Designing a minibinder against a STAS domain-containing protein from the PVC group

Target sequence: MGSGNNDNLTAAYIDQTAVIRVEGRGSFKVSPPMKQFIHQVIDQKTASRIWIDMSDCTGMDSTFMGVVAGLACLIKSKPDYSFKLINLSDKNKKLLVTLGVDRVVDFSMSATSEERAVMTHEATGAQTLEPDFANKLESAKTTLEAHETLVDINPDNFNKFKSVLEFLQDDVRNLSHE

Starting binder, 70 residues: MLSKEEKAEKEIEEIHELAKEIVKKHNSFNDIMEEMDEVAEEKGYDSDVMEFFLYEILNVMFEKYEEKNQ

Predicted complex (target, then binder):
């Protein structure tokens, strides 16, 4: 019985590529552990090529897209690293276009010969990137940063998200007092 | 049985009331979004209905924040 939430985020190393696989929705729930994993890859130098595999991704929320945009901007400043979305569907490309994220993140929609060659190798270090629902401050900060990034890359996003930004700023302030 | 127009109008009204309840119940954006997702899954909302639901949620959040800041 395949009812309920089947959203899942997994990561593995394949031929010196860190591959994060999105199954179901890319959402605010999985955005903090995704960000944390990719920061660890960079900080620990465990791979120089970082791909998000979107082949089983059914949709994204604004937080996930804002985190992707922030990571793309961060990694652009690091010449030894590359970051892209692979197997991006038409639907998910349209979501990125709506917020302007398509202009800051590299992507492919049909598998390239390089992508096919890499993905034939054995995966190592496979893990599930689990949400930490108890860490509400981290989650709120991630969501706030994501929406600030969306506004930075496309100022038209401010009208979409100004109330969200006010909520998030207040939420982070309140959670920081506890 | 309800006509097509009556069913659509009733669903619109239901979504507006759900948005008000969800935003009233929570003080954090991520809690609002989590309940929105849970309700949408339980109701079986498609992508168009989900987009309308999110729009209603954002409108109610804007009203709540304006009231708080007056």
């Amino acid at each position: 019985m395949g009812s309920g939430n089947n959203d899942n985020l997994t990561a593995a190393y394949i031929d010196q590529t860190a591959v994060i696989r999105v199954e179901g929705r890319g959402s605010f729930k999985v955005s903090p552990p995704m960000k944390q994993f990719i920061h660890q890859v960079i900080d620990q130098k465990t791979a120089s090529r970082i791909w998000i595999d979107m082949s089983d991704c059914t949709g994204m929320d604004s937080t996930f897209m804002g985190v992707v945009a922030g990571l793309a901007c961060l990694i652009k400043s690091k010449p030894d690293y590359s970051f892209k979305l692979i197997n991006l569907s038409d639907k998910n490309k349209k979501l990125l276009v709506t917020l302007g994220v398509d202009r800051v993140v590299d992507f492919s929609m049909s598998a390239t010969s390089e992508e096919r060659a890499v993905m034939t190798h054995e995966a190592t270090g496979a893990q599930t990137l689990e949400p930490d629902f108890a860490n509400k401050l981290e989650s709120a900060k991630t969501t706030l940063e994501a929406h600030e990034t969306l506004v930075d890359i496309n100022p038209d996003n401010f009208n979409k998200f100004k109330s969200v930004l006010e909520f998030l700023q207040d939420d982070v302030r309140n959670l920081s007092h506890e | 049985m309800l006509s097509k127009e009556e069913k659509a109008e009733k669903e619109i009204e239901e979504i507006h009331e759900l948005a008000k309840e969800i935003v009233k119940k929570h003080n954090s954006f991520n809690d609002i979004m989590e309940e929105m997702d849970e309700v949408a899954e339980e109701k079986g909302y498609d992508s168009d209905v989900m987009e309308f639901f999110l729009y209603e949620i954002l409108n109610v959040m804007f009203e709540k924040y304006e009231e708080k800041n007056q």

The structures and binding outcomes described here are all computed predictions, and none comes from measurement.

What does N30M, in the binder's second helix, do to the starting design?

Result: The variant ranks far higher and becomes the working design. The old asparagine lies against target F28 and T143 and hydrogen bonds to S139 and T143. Methionine gives up those bonds but rests against all three residues and reaches A140 and L168, while its backbone bonds to target D171. Elsewhere, binder S28 gains a hydrogen bond to D171, binder D37 pairs with target K29, and binder E41 meets target N5. A flexible, nonpolar side chain probably fills this largely hydrophobic patch better than a short amide.

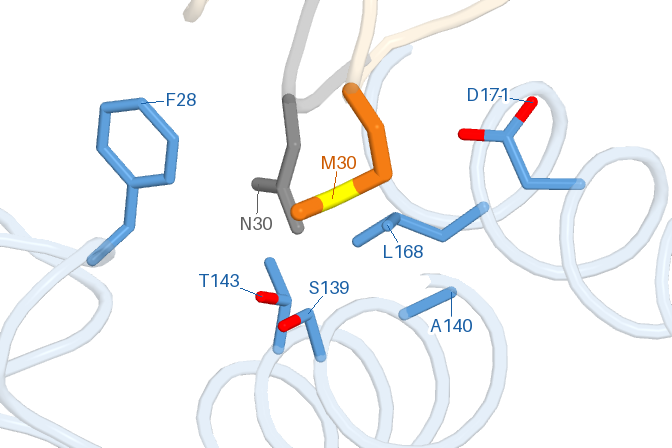
N30M is shown with target F28, S139, A140, T143, L168 and D171, with the old side chain gray, the new one orange and the target's residues blue. Each close-up shows one of several predicted models, with close polar atoms joined by dashes; a bond that most other predictions lack is treated as absent in the text.

How does the design respond to F29L at the neighboring binder position?

Result: It ranks lower, so F29 stays. The phenylalanine ring spans target T143, V164 and L168. Leucine keeps V164, L168 and the backbone bond to D171 but loses T143, and binder I32 parts from target F167. Leucine is hydrophobic too, so the likely shortfall is in reach and shape.

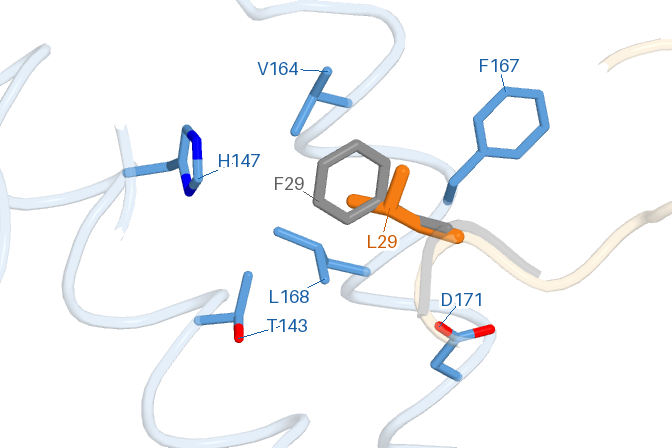
F29L is shown with target T143, H147, V164, F167, L168 and D171.

What follows from S28K+M30F, in the second helix and the loop leading into it?

Result: The pair ranks far lower and is dropped. Lysine trades the serine's hydrogen bond to target D171 for contact with L175 and a salt bridge to E178. Phenylalanine keeps most of the methionine's partners but exchanges target L168 for K136. The binder shifts, putting its D37 and E41 near the like charges of target D61 and D7, and its S47 loses a bond to target K91. Either edit could be responsible, and the new salt bridge evidently does not compensate.

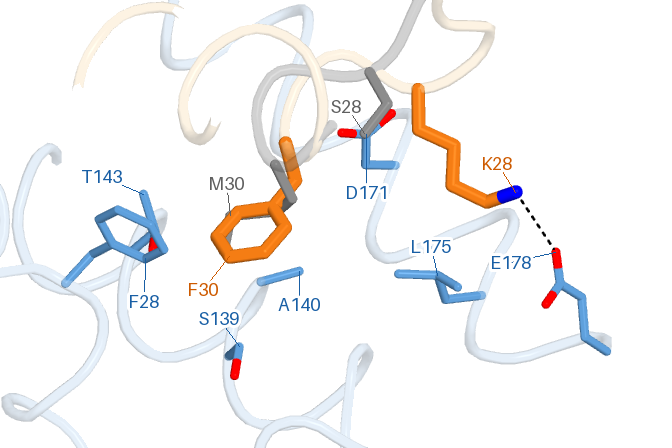
M30F and S28K are shown with target F28, S139, A140, T143, D171, L175 and E178.

And if the binder takes valine at position 29, with F29V?

Result: This variant ranks far lower, and the working design is unchanged. Valine touches target F167 and L168 but misses T143 and V164. Its neighbors suffer too: binder S28, M30 and I32 lose target D171, L168 and F167, respectively. The drop is larger than with leucine, suggesting that a shorter side chain leaves more of the site unfilled.

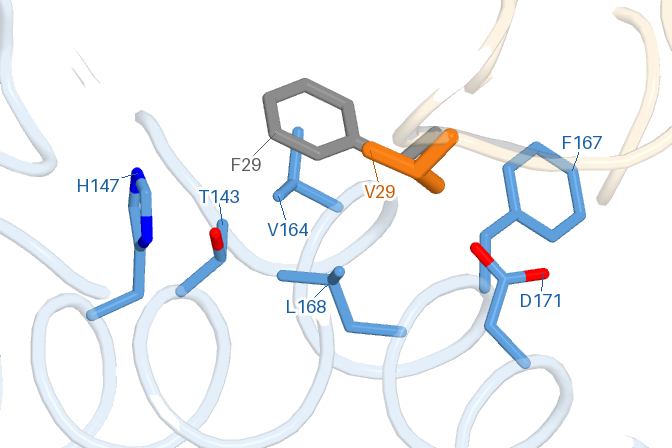
F29V is shown with target T143, H147, V164, F167, L168 and D171.

Where does I32T+D37E, with both edits in the second helix, leave the design?

Result: It ranks lower and is not kept. Isoleucine rests on target F167, whereas the smaller, polar threonine finds no lasting partner. The longer acid at 37 leaves target K29 for R25 and F28, ending up near the negative charge of target D61. The binder also moves, separating its S28 from target D171 and its F29 from T143. Lost packing and charge repulsion are both plausible causes.

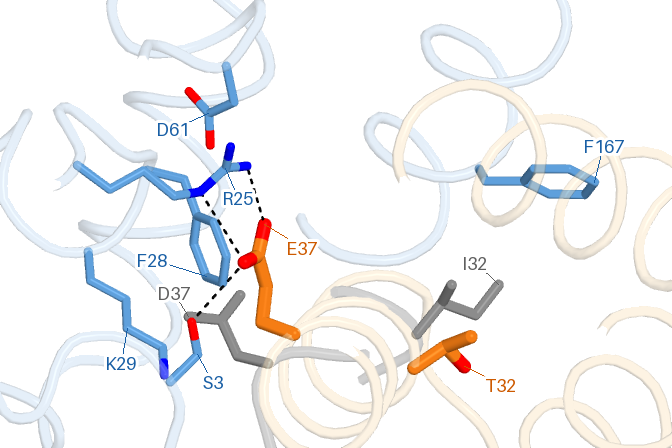
D37E and I32T are shown with target S3, R25, F28, K29, D61 and F167.

What happens with S28R+K68R, which places arginines in the binder's loop and third helix?

Result: The design ranks far lower, and both edits are discarded. In the working design, S28 hydrogen bonds to target D171 and K68 forms a salt bridge with E166. The variant cannot be placed reliably on the target, so there are no new contacts to interpret. K68R preserves the charge, making the bulky replacement of serine the likelier cause, though this step does not separate them.

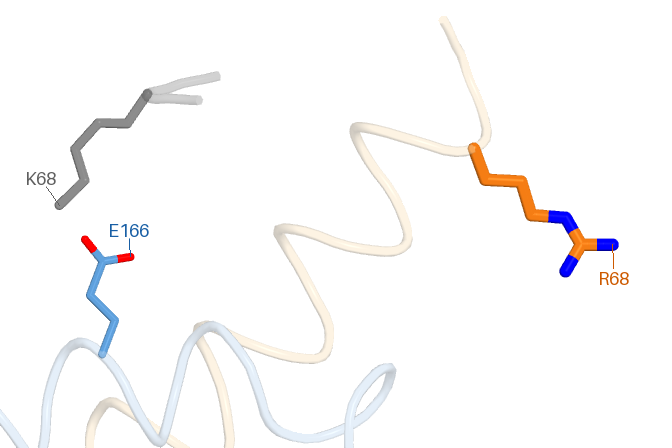
K68R is shown with target E166, with the variant laid onto the earlier design's pose.

How does E41K+M61L fare, with one edit in the second helix and one in the third?

Result: It ranks higher, and both edits enter the working design. Glutamate 41 touches target G4 and N5 and bonds to the backbone of N5; lysine keeps only a contact with N5. Leucine at 61 retains the methionine's hold on target V164 and F167 but leaves S163. Meanwhile, binder F29 picks up F167 as binder I32 loses it. Leucine may fit this nonpolar surface more snugly, but the contacts do not clearly explain the gain or assign it to either edit.

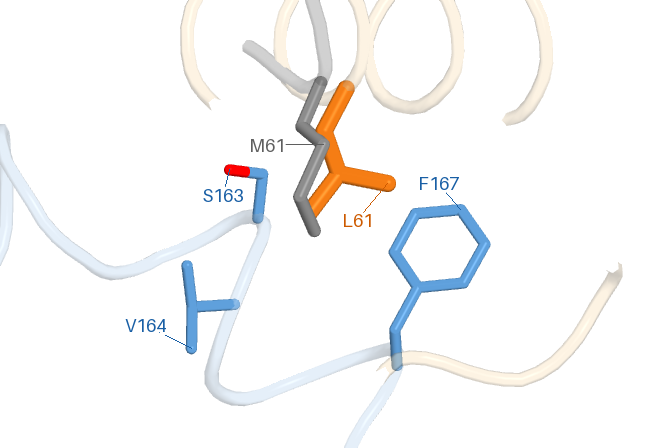
M61L is shown with target S163, V164 and F167.

What is the effect of M30Y+N69I, the latter near the binder's C terminus?

Result: This pair ranks far lower and is set aside. M30 lies among target F28, S139, A140, T143 and L168, while N69 only grazes E166. No dependable binding arrangement emerges for the variant. Since position 30 is much more involved, a rigid ring may be a poor substitute for methionine. That agrees with the step containing M30F, although neither ring is tested alone.

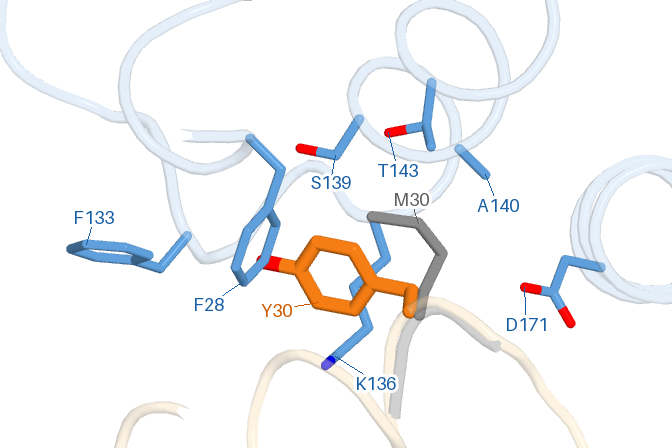
M30Y is shown with target F28, F133, K136, S139, A140, T143 and D171.

Suppose one acid leaves the second helix and another enters the third: what comes of D37Y+M50E?

Result: The variant ranks far lower, so D37 and M50 remain. Tyrosine gives up the aspartate's salt bridge to target K29 and lies against R25, F28 and D61. Glutamate replaces the methionine's packing against target R25 with a salt bridge. The binder settles differently and gains other charge pairs, but its S28, F29 and M33 lose target D171, T143 and F28, respectively. Those losses may outweigh the added salt bridges.

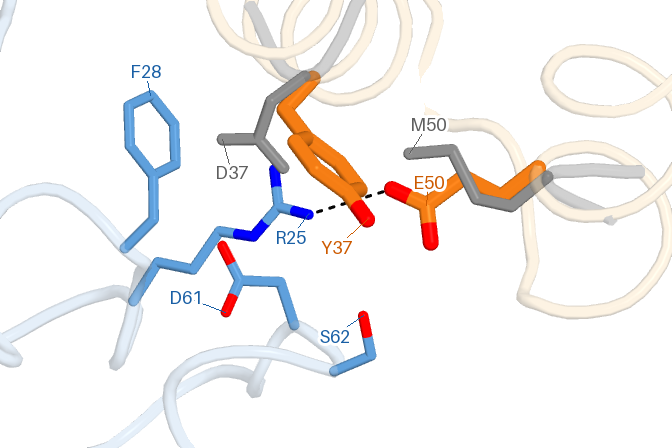
D37Y and M50E are shown with target R25, F28, D61 and S62, with the old binder laid onto the new pose.

Does L54V+N69R, in the binder's third helix, move the ranking?

Result: It ranks about the same, and the working design stands. Leucine 54 only brushes target D61, and valine only brushes R25. Arginine at 69 loses the asparagine's faint contact with target E166, while binder L61 picks up S163. Both edited positions seem too peripheral for these changes to matter much.

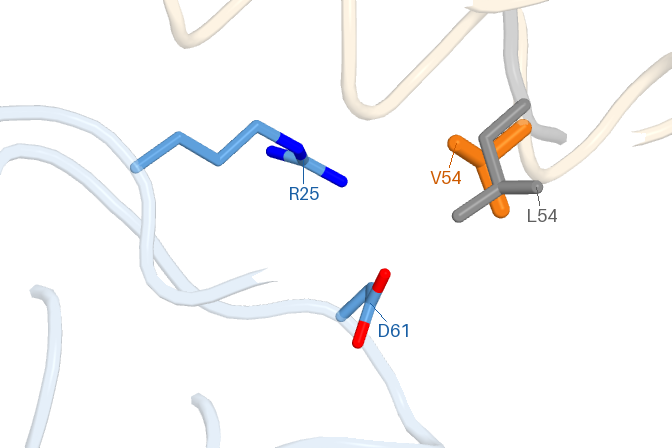
L54V is shown with target R25 and D61.

What about S28A+F29W, at adjacent binder positions?

Result: Together they rank far lower, and neither is adopted. Alanine lacks the hydroxyl that lets serine bond to target D171. Tryptophan keeps target V164, F167 and L168 but loses T143, as leucine and valine do. The double ring may be too broad to sit as phenylalanine does, or the missing hydrogen bond may account for the drop.

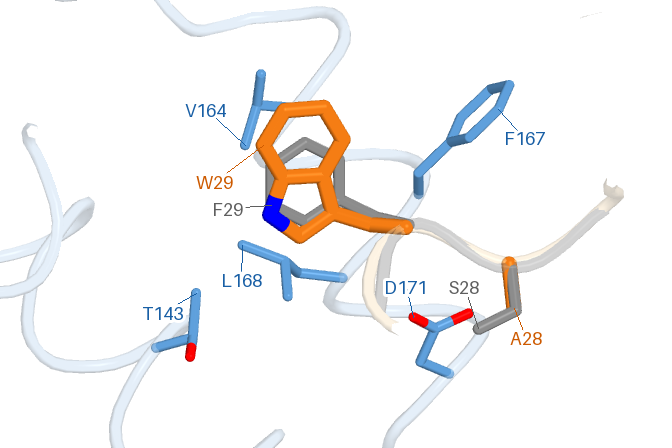
F29W and S28A are shown with target T143, V164, F167, L168 and D171.

How does F29Y+M50I, in the second and third helices, compare with the working design?

Result: It ranks higher and takes over as the working design. Tyrosine preserves the phenylalanine's contacts with target T143, V164, F167 and L168, along with the backbone bond to D171. Isoleucine rests against target R25, as methionine does. Binder L61 gains target S163, and binder M30 loses target F28. A single aromatic ring appears to suit position 29, but such similar contacts leave the improvement unexplained, and either edit could supply it.

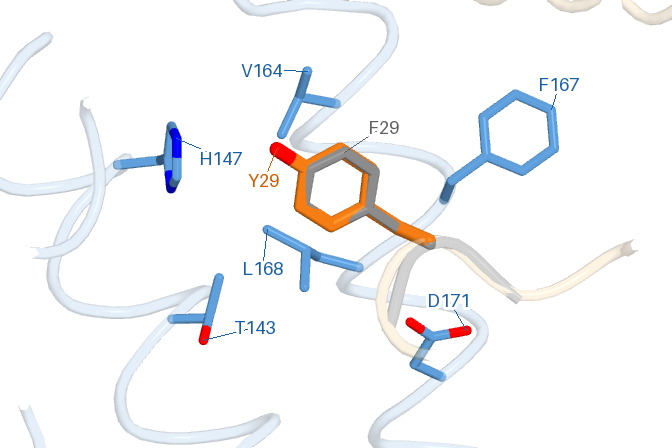
F29Y is shown with target T143, H147, V164, F167, L168 and D171.

What does E51D+Y65W bring to the binder's third helix?

Result: The ranking is essentially unchanged, and the edits are not carried forward. Aspartate maintains the glutamate's salt bridges to target R25 and K91. Tryptophan covers target K162, S163 and E166 like tyrosine and adds a hydrogen bond to E166, while binder N69 loses its own bond to that residue. Binder L58 also meets target F161. Keeping the charge at 51 and an aromatic face at 65 seems to be enough.

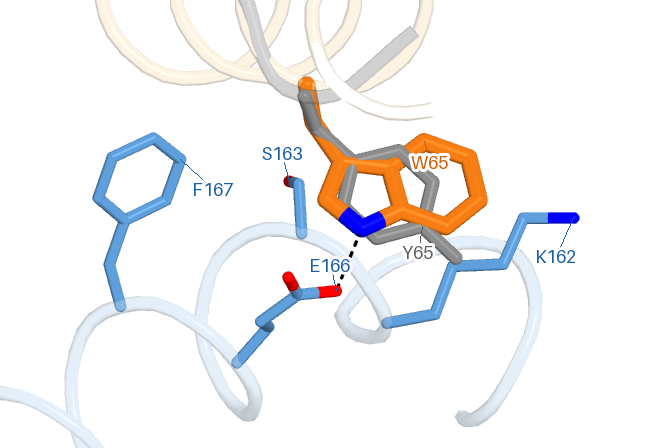
Y65W is shown with target K162, S163, E166 and F167.

How do two hydrophobic replacements in the third helix, S47W+E51L, play out?

Result: The variant ranks lower, and the polar residues stay. Serine 47 hydrogen bonds to target R25, K91 and the backbone of T58. Tryptophan instead lies against R25, G59 and M60 without those bonds. Leucine at 51 loses the salt bridges to R25 and K91 and finds no stable replacement. Although binder D37 now pairs with R25, this basic patch appears to prefer polar partners to added bulk.

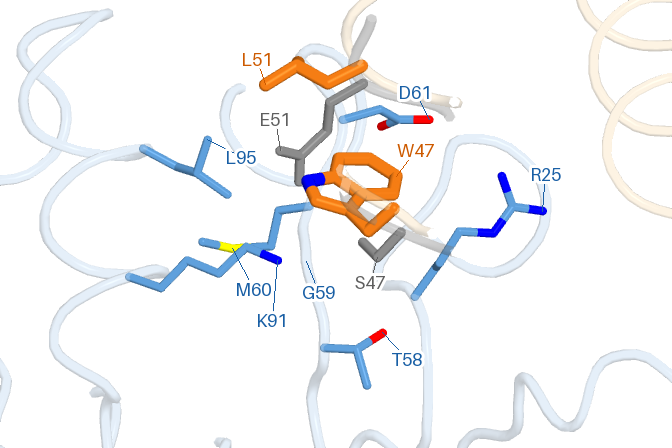
S47W and E51L are shown with target R25, T58, G59, M60, D61, K91 and L95.

What changes with Y55E, also in the binder's third helix?

Result: The design ranks about level, so Y55 is retained. Tyrosine makes no persistent contact with the target, whereas glutamate forms a salt bridge with target K160. An exposed charge pair may gain little over leaving both groups in water.

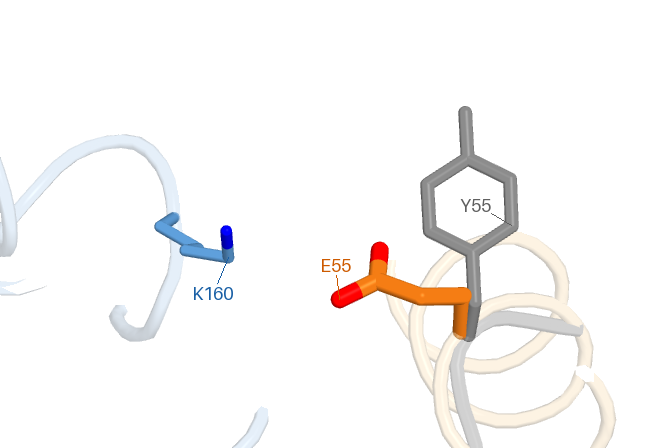
Y55E is shown with target K160.

The best design overall carries F29Y+N30M+E41K+M50I+M61L. It ranks far higher than the start, and its interface is predicted with confidence.

Final binder: MLSKEEKAEKEIEEIHELAKEIVKKHNSYMDIMEEMDEVAKEKGYDSDVIEFFLYEILNVLFEKYEEKNQ

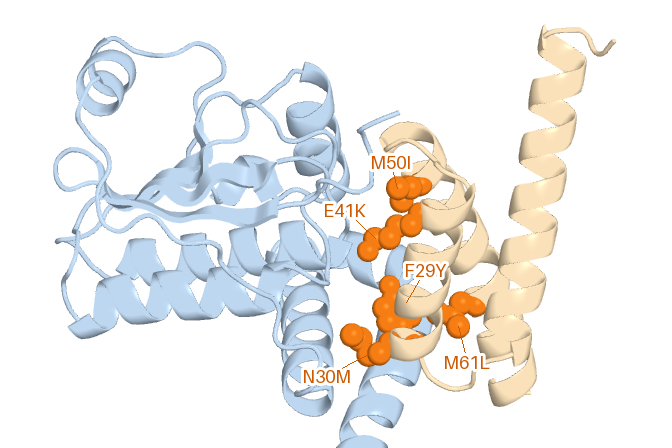
The whole final complex is shown with the target pale blue, the binder pale orange and the side chains that differ from the start as orange spheres.

For this target, the predictions favor a hydrophobic anchor at binder positions 29 and 30. Position 29 does best with phenylalanine or tyrosine spanning target T143, V164, F167 and L168. Position 30 favors methionine against target S139, A140, T143 and L168, the only improvement traced to a single edit. Beside them, serine at 28 bonds to target D171, and every variant replacing it ranks far lower, though always with a second edit. The third helix extends the packing with leucine at 61 on target V164 and F167 and an aromatic residue at 65 along K162, S163 and E166.

Around the target's basic residues, the favored designs keep aspartate at binder position 37 for K29, serine at 47 and an acid at 51 for R25 and K91, and a nonpolar side chain at 50 against R25. The predictions argue against smaller aliphatic residues at 29 and, less directly because the edits are paired, against tryptophan at 29, rings at 30 and hydrophobic replacements at 47 and 51. They give little reason to add salt bridges for their own sake, especially when the binder's hold on target T143 and D171 loosens as a result.